User: The target is a FeoA family protein from Sediminispirochaeta.

Target sequence: MGQLKEFRAGDNGTVIGFAPGSAQWKSRLLAMGMTVGTAFQVERVAPLGDPVEIMVRGSRITLRKGEAEALLVERRVS

Starting nanobody sequence: QVQLVESGGGLVQAGDSLRLSCAASGLTSSIHNMGWFRQAPGREREFVASINWNGATVYGTDSVKGRFAISRDNAKNTMYLQMNSLKPEDTAVYYCAALVRTGYGDYDLYWGQGTQVTVSS

A model of the two together, with the target as the first chain:
Amino acid sequence: MGQLKEFRAGDNGTVIGFAPGSAQWKSRLLAMGMTVGTAFQVERVAPLGDPVEIMVRGSRITLRKGEAEALLVERRVS
Amino acid sequence: QVQLVESGGGLVQAGDSLRLSCAASGLTSSIHNMGWFRQAPGREREFVASINWNGATVYGTDSVKGRFAISRDNAKNTMYLQMNSLKPEDTAVYYCAALVRTGYGDYDLYWGQGTQVTVSS
């Protein structure tokens, strides 16, 4: 279990849940297609760690700090 | 101002179908993602389905997947939810949501007012 801020470009992960008290962010992430079980790969992390670009289902998604902090993730060993 | 208008809700019997529509207007930029959420009395709002600008779809639960189909018409800025084989458990207010791009990595999330779907046994 981990947080997206610990990931670097090329790292693979899976969405395992959403942070408590993040209902507004959860709706945004779900609308972006970030459901529990979703596999992703980090493509780019900006120098200050925000934004983070990830690849999901062949589409690039850009996550800002609030969105990234709302995701609970685990590393996926490829 | 961005507005989302749902239509197509109603009272039906178990086993029936309904098609929900969500028309977006007042857009200043393109819609990145659209989705449907639902909320039954006394329950938390539940994610039903979403669709991105390329047409890729995501469904919230296995019970929805296979019975519901989300689609969108980008030329009309309209999204649809085809609901087949409806069950009493599907009774809820269905909300349209849209993510409209406002900058690099920035999106505003808009909500419709909701449309009631009631499925009687």

All structures and effects on binding here are predicted by modeling, not measured.

Numbering sequentially along each chain, the first candidate has Leu99Phe and Leu109Pro in the binder's CDR3. What happens?

Expert: Leu99 rests against target Ala31 and Met32, and Leu109 against Ser27 and Arg28, all helical residues. The candidate ranks lower than the starting sequence, with no reliable binding pose. Phenylalanine may crowd the helix, or proline may distort the loop, but the pair can't be separated.

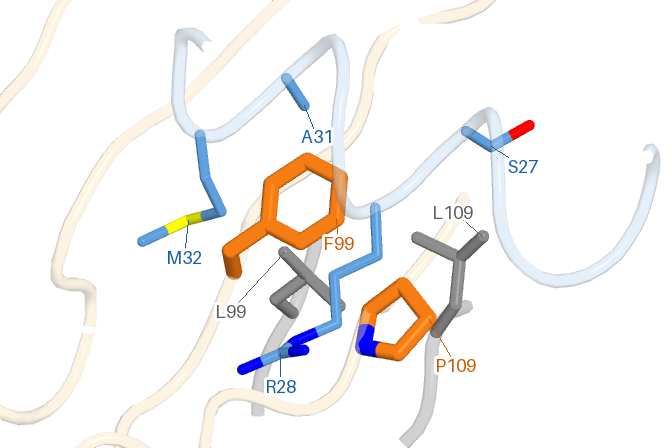
Leu99Phe and Leu109Pro near target Ser27, Arg28, Ala31 and Met32, with old side chains gray, new ones orange and target residues blue. Each close-up shows one of several predicted models, with close polar atoms joined by dashes; the text follows the consensus of the predictions, so the two can differ.

User: What about Thr102Arg, also in CDR3?

Expert: Thr102 has no lasting contact with the target. This candidate ranks higher and becomes the parent sequence. Arg102 makes no lasting contact either, so the benefit seems indirect. Binder Asn33 and Asn54 gain hydrogen bonds to the backbone of target Met32 and Gly58, respectively, and binder Ala56 settles against target Arg57. Binder Asn52 loses its bond to target Ser59.

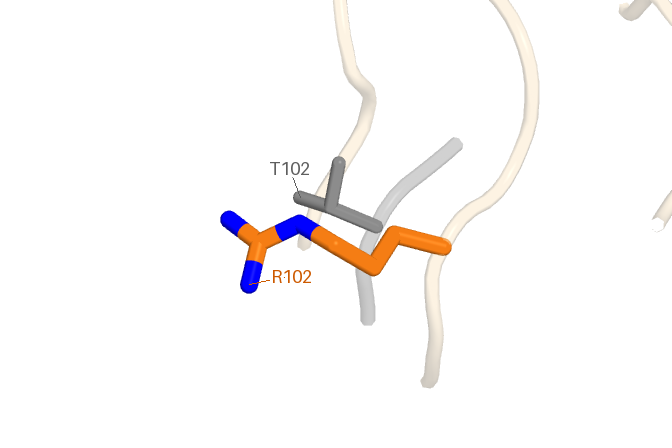
Thr102Arg, with no target residue near enough to show.

User: How does Leu109Thr do?

Expert: In the parent sequence, Leu109 lies against target Arg28. With threonine the candidate ranks far lower, and no dependable pose emerges. A short, polar side chain probably can't cover the hydrocarbon stretch of the arginine as leucine does.

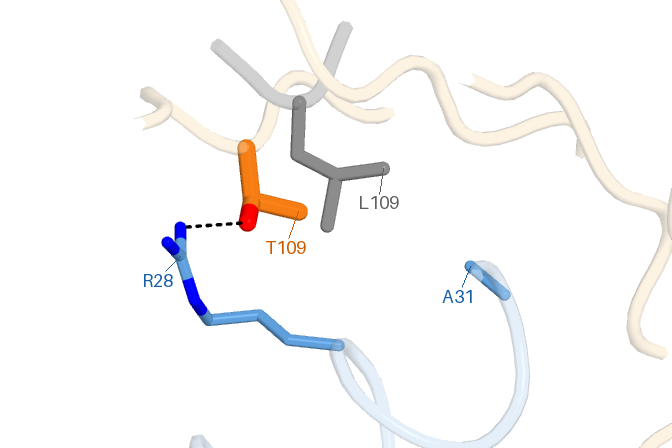
Leu109Thr beside target Arg28 and Ala31.

User: And Asn54Asp, in CDR2?

Expert: Asn54 hydrogen-bonds to the backbone of Gly58, in a target loop. The mutation ranks lower. Asp54 only grazes target Ser59, and binder Ala56 comes away from target Arg57. Aspartate has a similar shape but lacks the amide's hydrogen-bond donor, which the backbone contact likely requires.

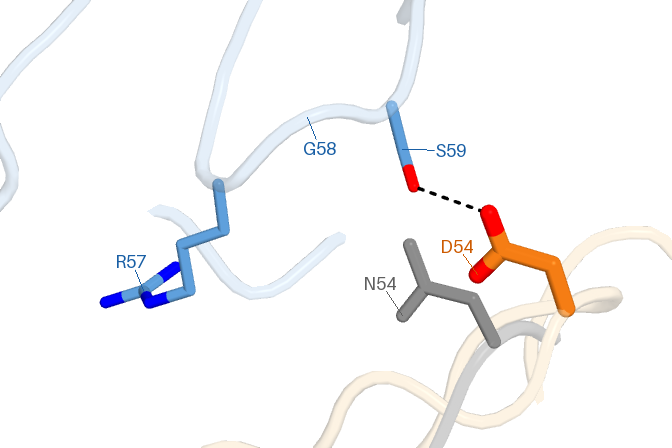
Asn54Asp with target Arg57, Gly58 and Ser59.

User: What does His32Ile do in CDR1?

Expert: His32 forms a hydrogen bond with the backbone of Arg60, on a target strand. The parent sequence stays, because this candidate ranks lower. Ile32 keeps no stable contact, though binder Tyr107 gains a bond to the backbone of target Thr62. The strand's exposed backbone seems to favor a polar partner, which isoleucine cannot be.

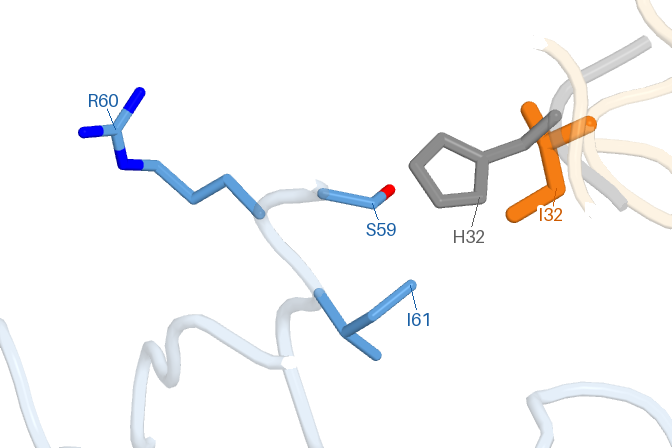
His32Ile next to target Ser59, Arg60 and Ile61.

User: Suppose Val58Glu in CDR2 comes together with Asp106Tyr in CDR3.

Expert: Binder Val58 sits against target Thr35 and Arg57, while Asp106 forms a salt bridge with target Arg64. The pair ranks far lower, and the modeled complex is uncertain. Putting a charge into valine's packing site could be costly, as could losing the salt bridge. This candidate alone doesn't say which.

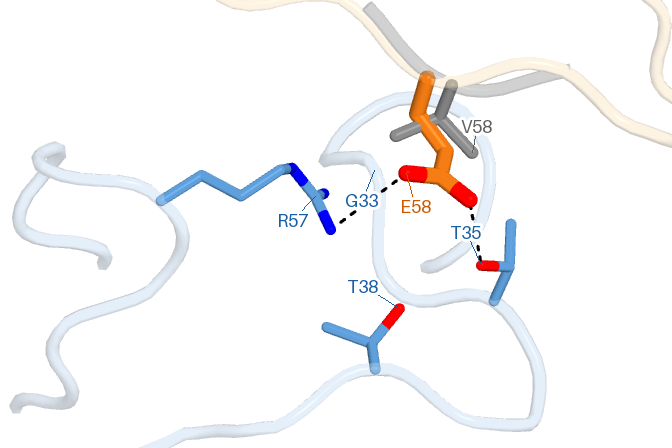
Val58Glu among target Gly33, Thr35, Thr38 and Arg57.

User: How about Thr57Ser in CDR2 with Gly103Ser in CDR3?

Expert: Binder Thr57 just brushes target Arg57, and Gly103 has no consistent contact. Together the mutations rank higher, so both enter the parent sequence. Each serine touches as little as the residue it replaces. Elsewhere, binder His32 now packs against target Ile61, and binder Ser50 bonds to the backbone of target Leu30. The loops may sit better, but neither mutation can be credited individually.

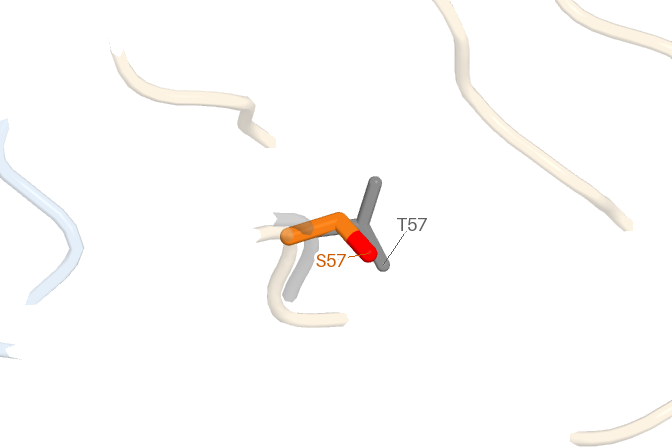
Thr57Ser, with no target residue within drawing range.

User: What comes of His32Glu plus Asn33Lys in CDR1?

Expert: His32 now hydrogen-bonds to target Ser59 and the Arg60 backbone, besides touching Ile61. Asn33 bonds to the backbone of target Ala31 and Met32 and leans on Met32. Replacing both gives a candidate that ranks far lower and has no trustworthy pose. Two flexible, charged side chains probably can't reproduce these closely fitted bonds, though each one's share is unknown.

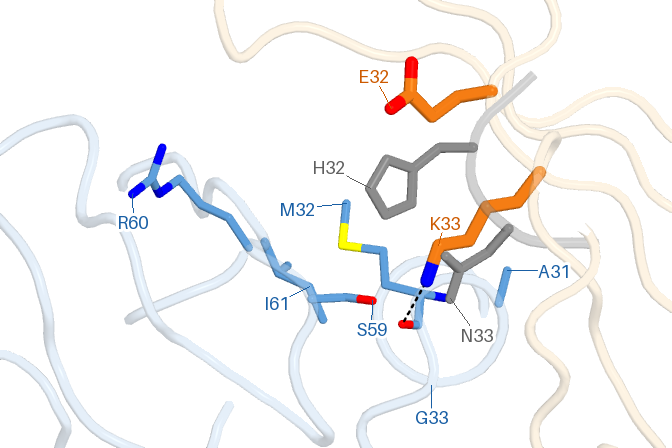
Asn33Lys and His32Glu near target Ala31, Met32, Gly33, Ser59, Arg60 and Ile61.

User: And Asn33Ser by itself?

Expert: Asn33 engages the backbone of both Ala31 and Met32 at the end of the target helix. Serine there ranks far lower. It keeps only the Ala31 bond. Binder Asn52 and Asn54 also lose their bonds to the backbone of target Arg57 and Gly58, and binder Tyr107 stops packing against target Thr62. Asparagine's longer amide appears to anchor the neighboring loops as well.

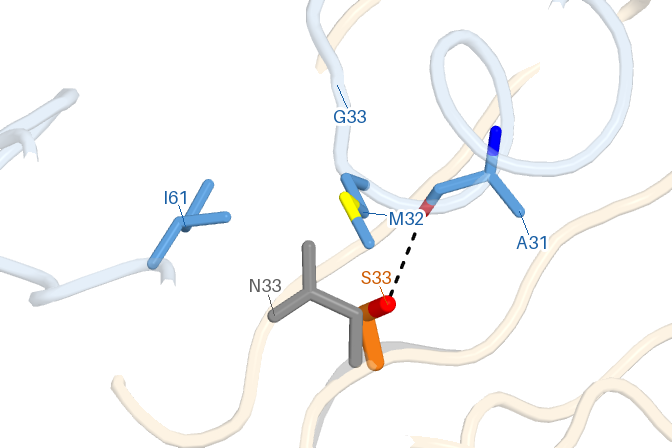
Asn33Ser with target Ala31, Met32, Gly33 and Ile61.

User: What if Val58Ile is paired with Leu99Phe?

Expert: Binder Val58 nestles among target Gly33, Thr35 and Arg57, and Leu99 touches target Met32. This combination ranks far lower, without a convincing pose. Both mutations stay hydrophobic but add bulk, so crowding is plausible. Leu99Phe has now appeared in two lower-ranking pairs, which is suggestive but doesn't isolate it.

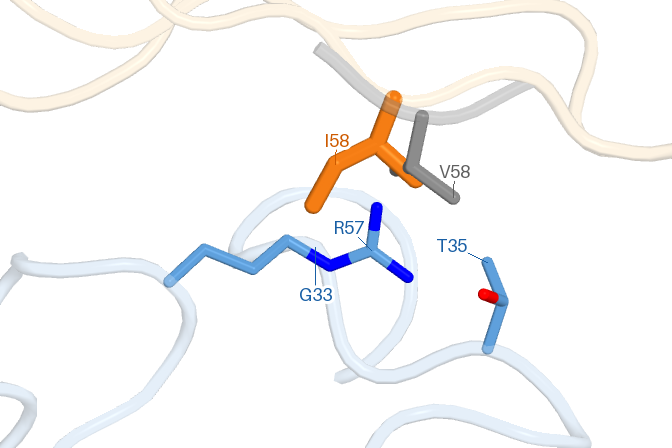
Val58Ile beside target Gly33, Thr35 and Arg57.

User: How do Ser50Gly and Asn52Leu fare in CDR2?

Expert: Ser50 bonds to the backbone of target Leu30 and touches Ala31. Asn52 bonds to the backbone of target Arg57 and touches Ser59. The candidate ranks about level with the parent sequence, which is kept. Gly50 loses contact, while Leu52 lies against Arg57 and Ser59. Binder Asn54 takes over the Arg57 backbone bond, and binder Asp108 gains a salt bridge to target Arg28. These gains may offset losses that include the bonds from binder His32 to Ser59 and from binder Asn33 to Met32.

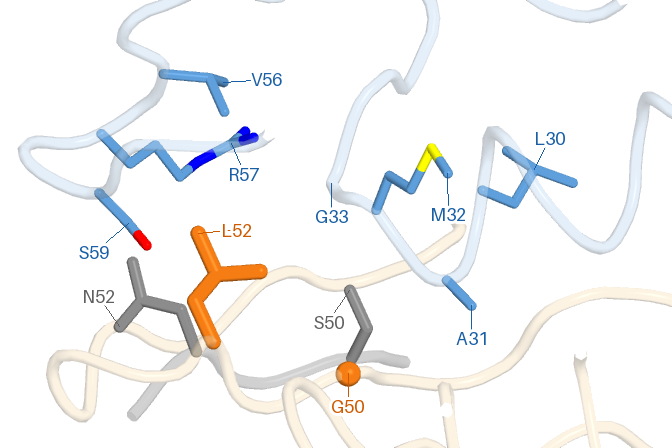
Asn52Leu and Ser50Gly near target Leu30, Ala31, Arg57 and Ser59.

User: What about Gly105Ala in CDR3?

Expert: Gly105 makes only glancing contact with target Thr62 and Arg64. Alanine ranks higher and is carried into the parent sequence. Ala105 packs against target Pro51, Thr62 and Arg64. Next door, binder Tyr104 gains packing and a hydrogen bond with target Glu53, and its backbone bonds to Thr62. The methyl group likely fills a small gap and may also steady the loop.

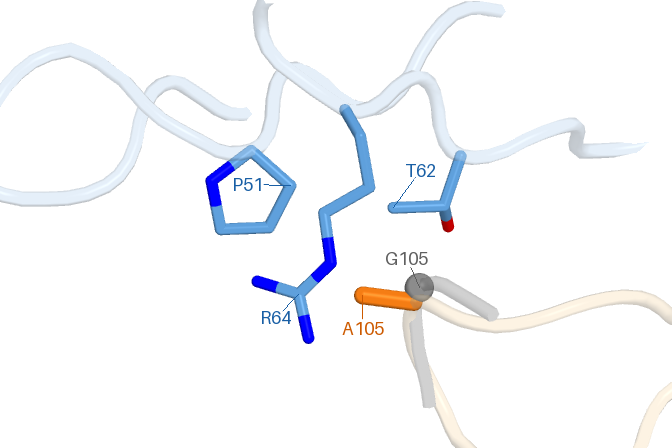
Gly105Ala with target Pro51, Thr62 and Arg64.

User: What does Leu99Trp do?

Expert: Leu99 fits against Ala31 and Met32 on the target helix. The tryptophan candidate ranks far lower, and its placement on the target is unreliable. This single mutation suggests that the spot has too little room for a large ring, in keeping with both candidates that carry Leu99Phe.

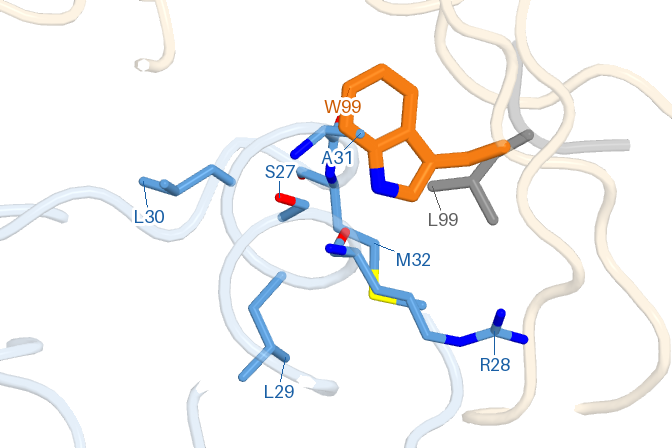
Leu99Trp overlaid on the parent sequence's pose, beside the target stretch from Ser27 to Met32.

User: And Asn33Thr?

Expert: Asn33 still holds its two bonds to the backbone of target Ala31 and Met32. With this mutation the design ranks far lower. Thr33 scarcely reaches Ala31, binder Ser50 loses target Leu30 and Ala31, and binder Asn52 loses its bond to target Arg57. As with serine, a short hydroxyl side chain seems unable to stand in for the amide.

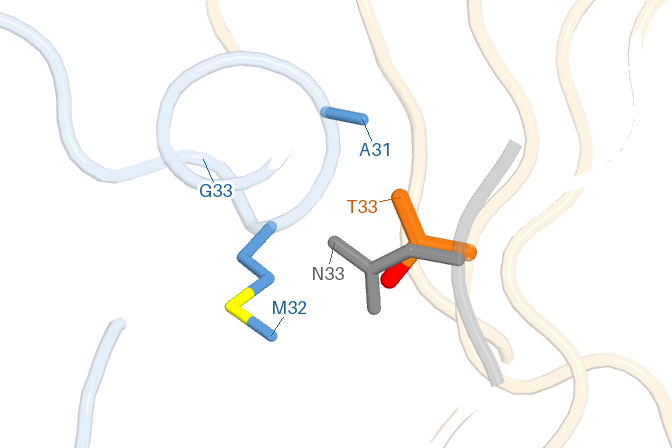
Asn33Thr near target Ala31, Met32 and Gly33.

User: How does Ser50Tyr compare?

Expert: Ser50 tucks against target Ala31 and bonds to the Leu30 backbone. Tyrosine ranks far lower. It reaches instead to target Gly33 and hydrogen-bonds to Arg57, and binder Asn54 and Tyr107 gain contacts too. However, binder Asn52 loses target Arg57 and Ser59, and binder Asn33 loses its bond to target Met32. The ring probably displaces its neighbors, whereas glycine, tolerated alongside Asn52Leu, adds no bulk.

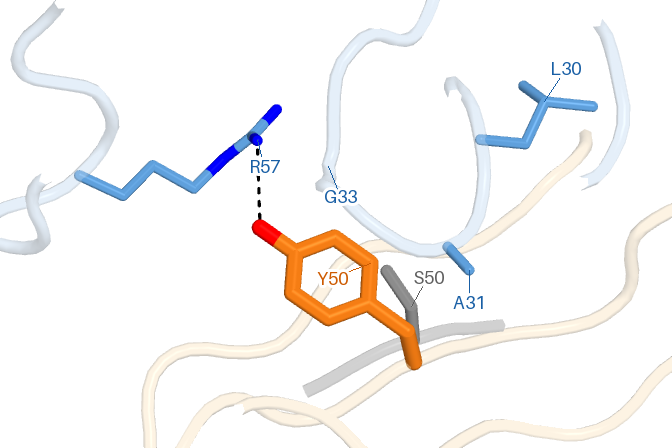
Ser50Tyr among target Leu30, Ala31, Gly33 and Arg57.

User: What happens with Asp106Tyr alone?

Expert: Asp106 pairs its charge with target Arg64. The ranking is essentially unchanged, and the parent sequence keeps aspartate. Tyr106 lies against Arg64, so ring packing apparently substitutes for the salt bridge. That points to Val58Glu as the likelier problem in the earlier pair, although the parent sequence has changed since then.

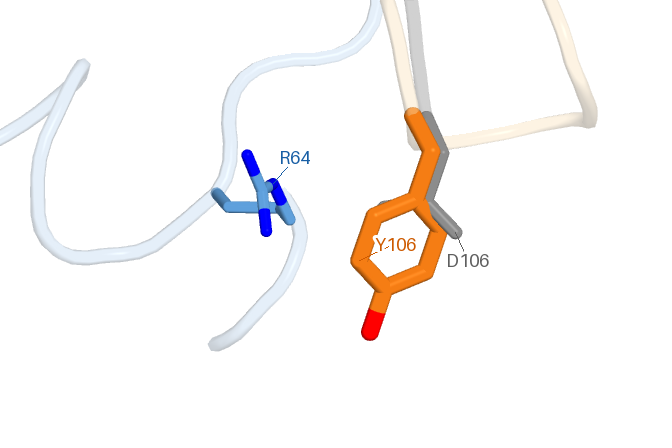
Asp106Tyr beside target Arg64.

User: Which design is best overall?

Expert: The one carrying Thr57Ser, Thr102Arg, Gly103Ser and Gly105Ala. It ranks far higher than the starting sequence, and its interface is predicted with confidence.

Final sequence: QVQLVESGGGLVQAGDSLRLSCAASGLTSSIHNMGWFRQAPGREREFVASINWNGASVYGTDSVKGRFAISRDNAKNTMYLQMNSLKPEDTAVYYCAALVRRSYADYDLYWGQGTQVTVSS

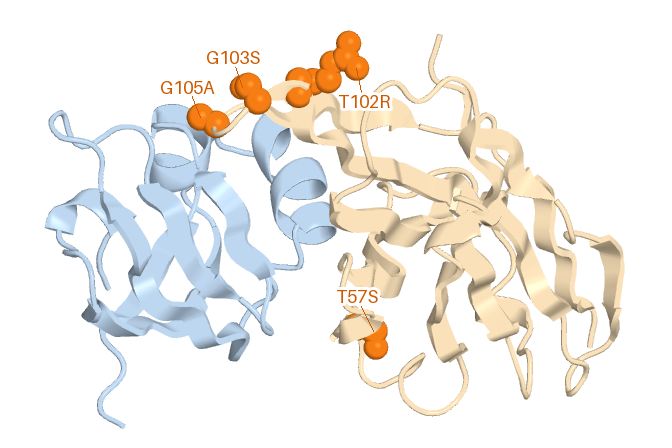
The whole final complex, with the target pale blue, the binder pale orange and side chains that differ from the start as orange spheres.

User: What does this target want from a binder?

Expert: The predictions favor close, nonpolar cover for the target helix from Ser27 to Met32. Binder Leu99 and Leu109 provide it, along with Tyr107 and framework Phe37, Phe47 and Trp111, four residues that no candidate changes. Binder Val58 covers the adjoining target Gly33, Thr35 and Arg57.

They also favor well-placed polar partners for exposed target backbone: binder Asn33 above all, for Ala31 and Met32, then His32 for Arg60 and Asn54 for Gly58. Around target Pro51, Glu53, Thr62 and Arg64, the favored arrangement is binder Tyr104 beside a small Ala105, with either aspartate or tyrosine at 106. Binder positions 57, 102 and 103 hardly touch the target, yet changes there can help, apparently indirectly.

The predictions argue against large rings at binder positions 50 and 99, short hydroxyl side chains at 33 and 109, isoleucine at 32 and aspartate at 54. A charge at binder position 58 also looks unfavorable, though that rests on a paired mutation.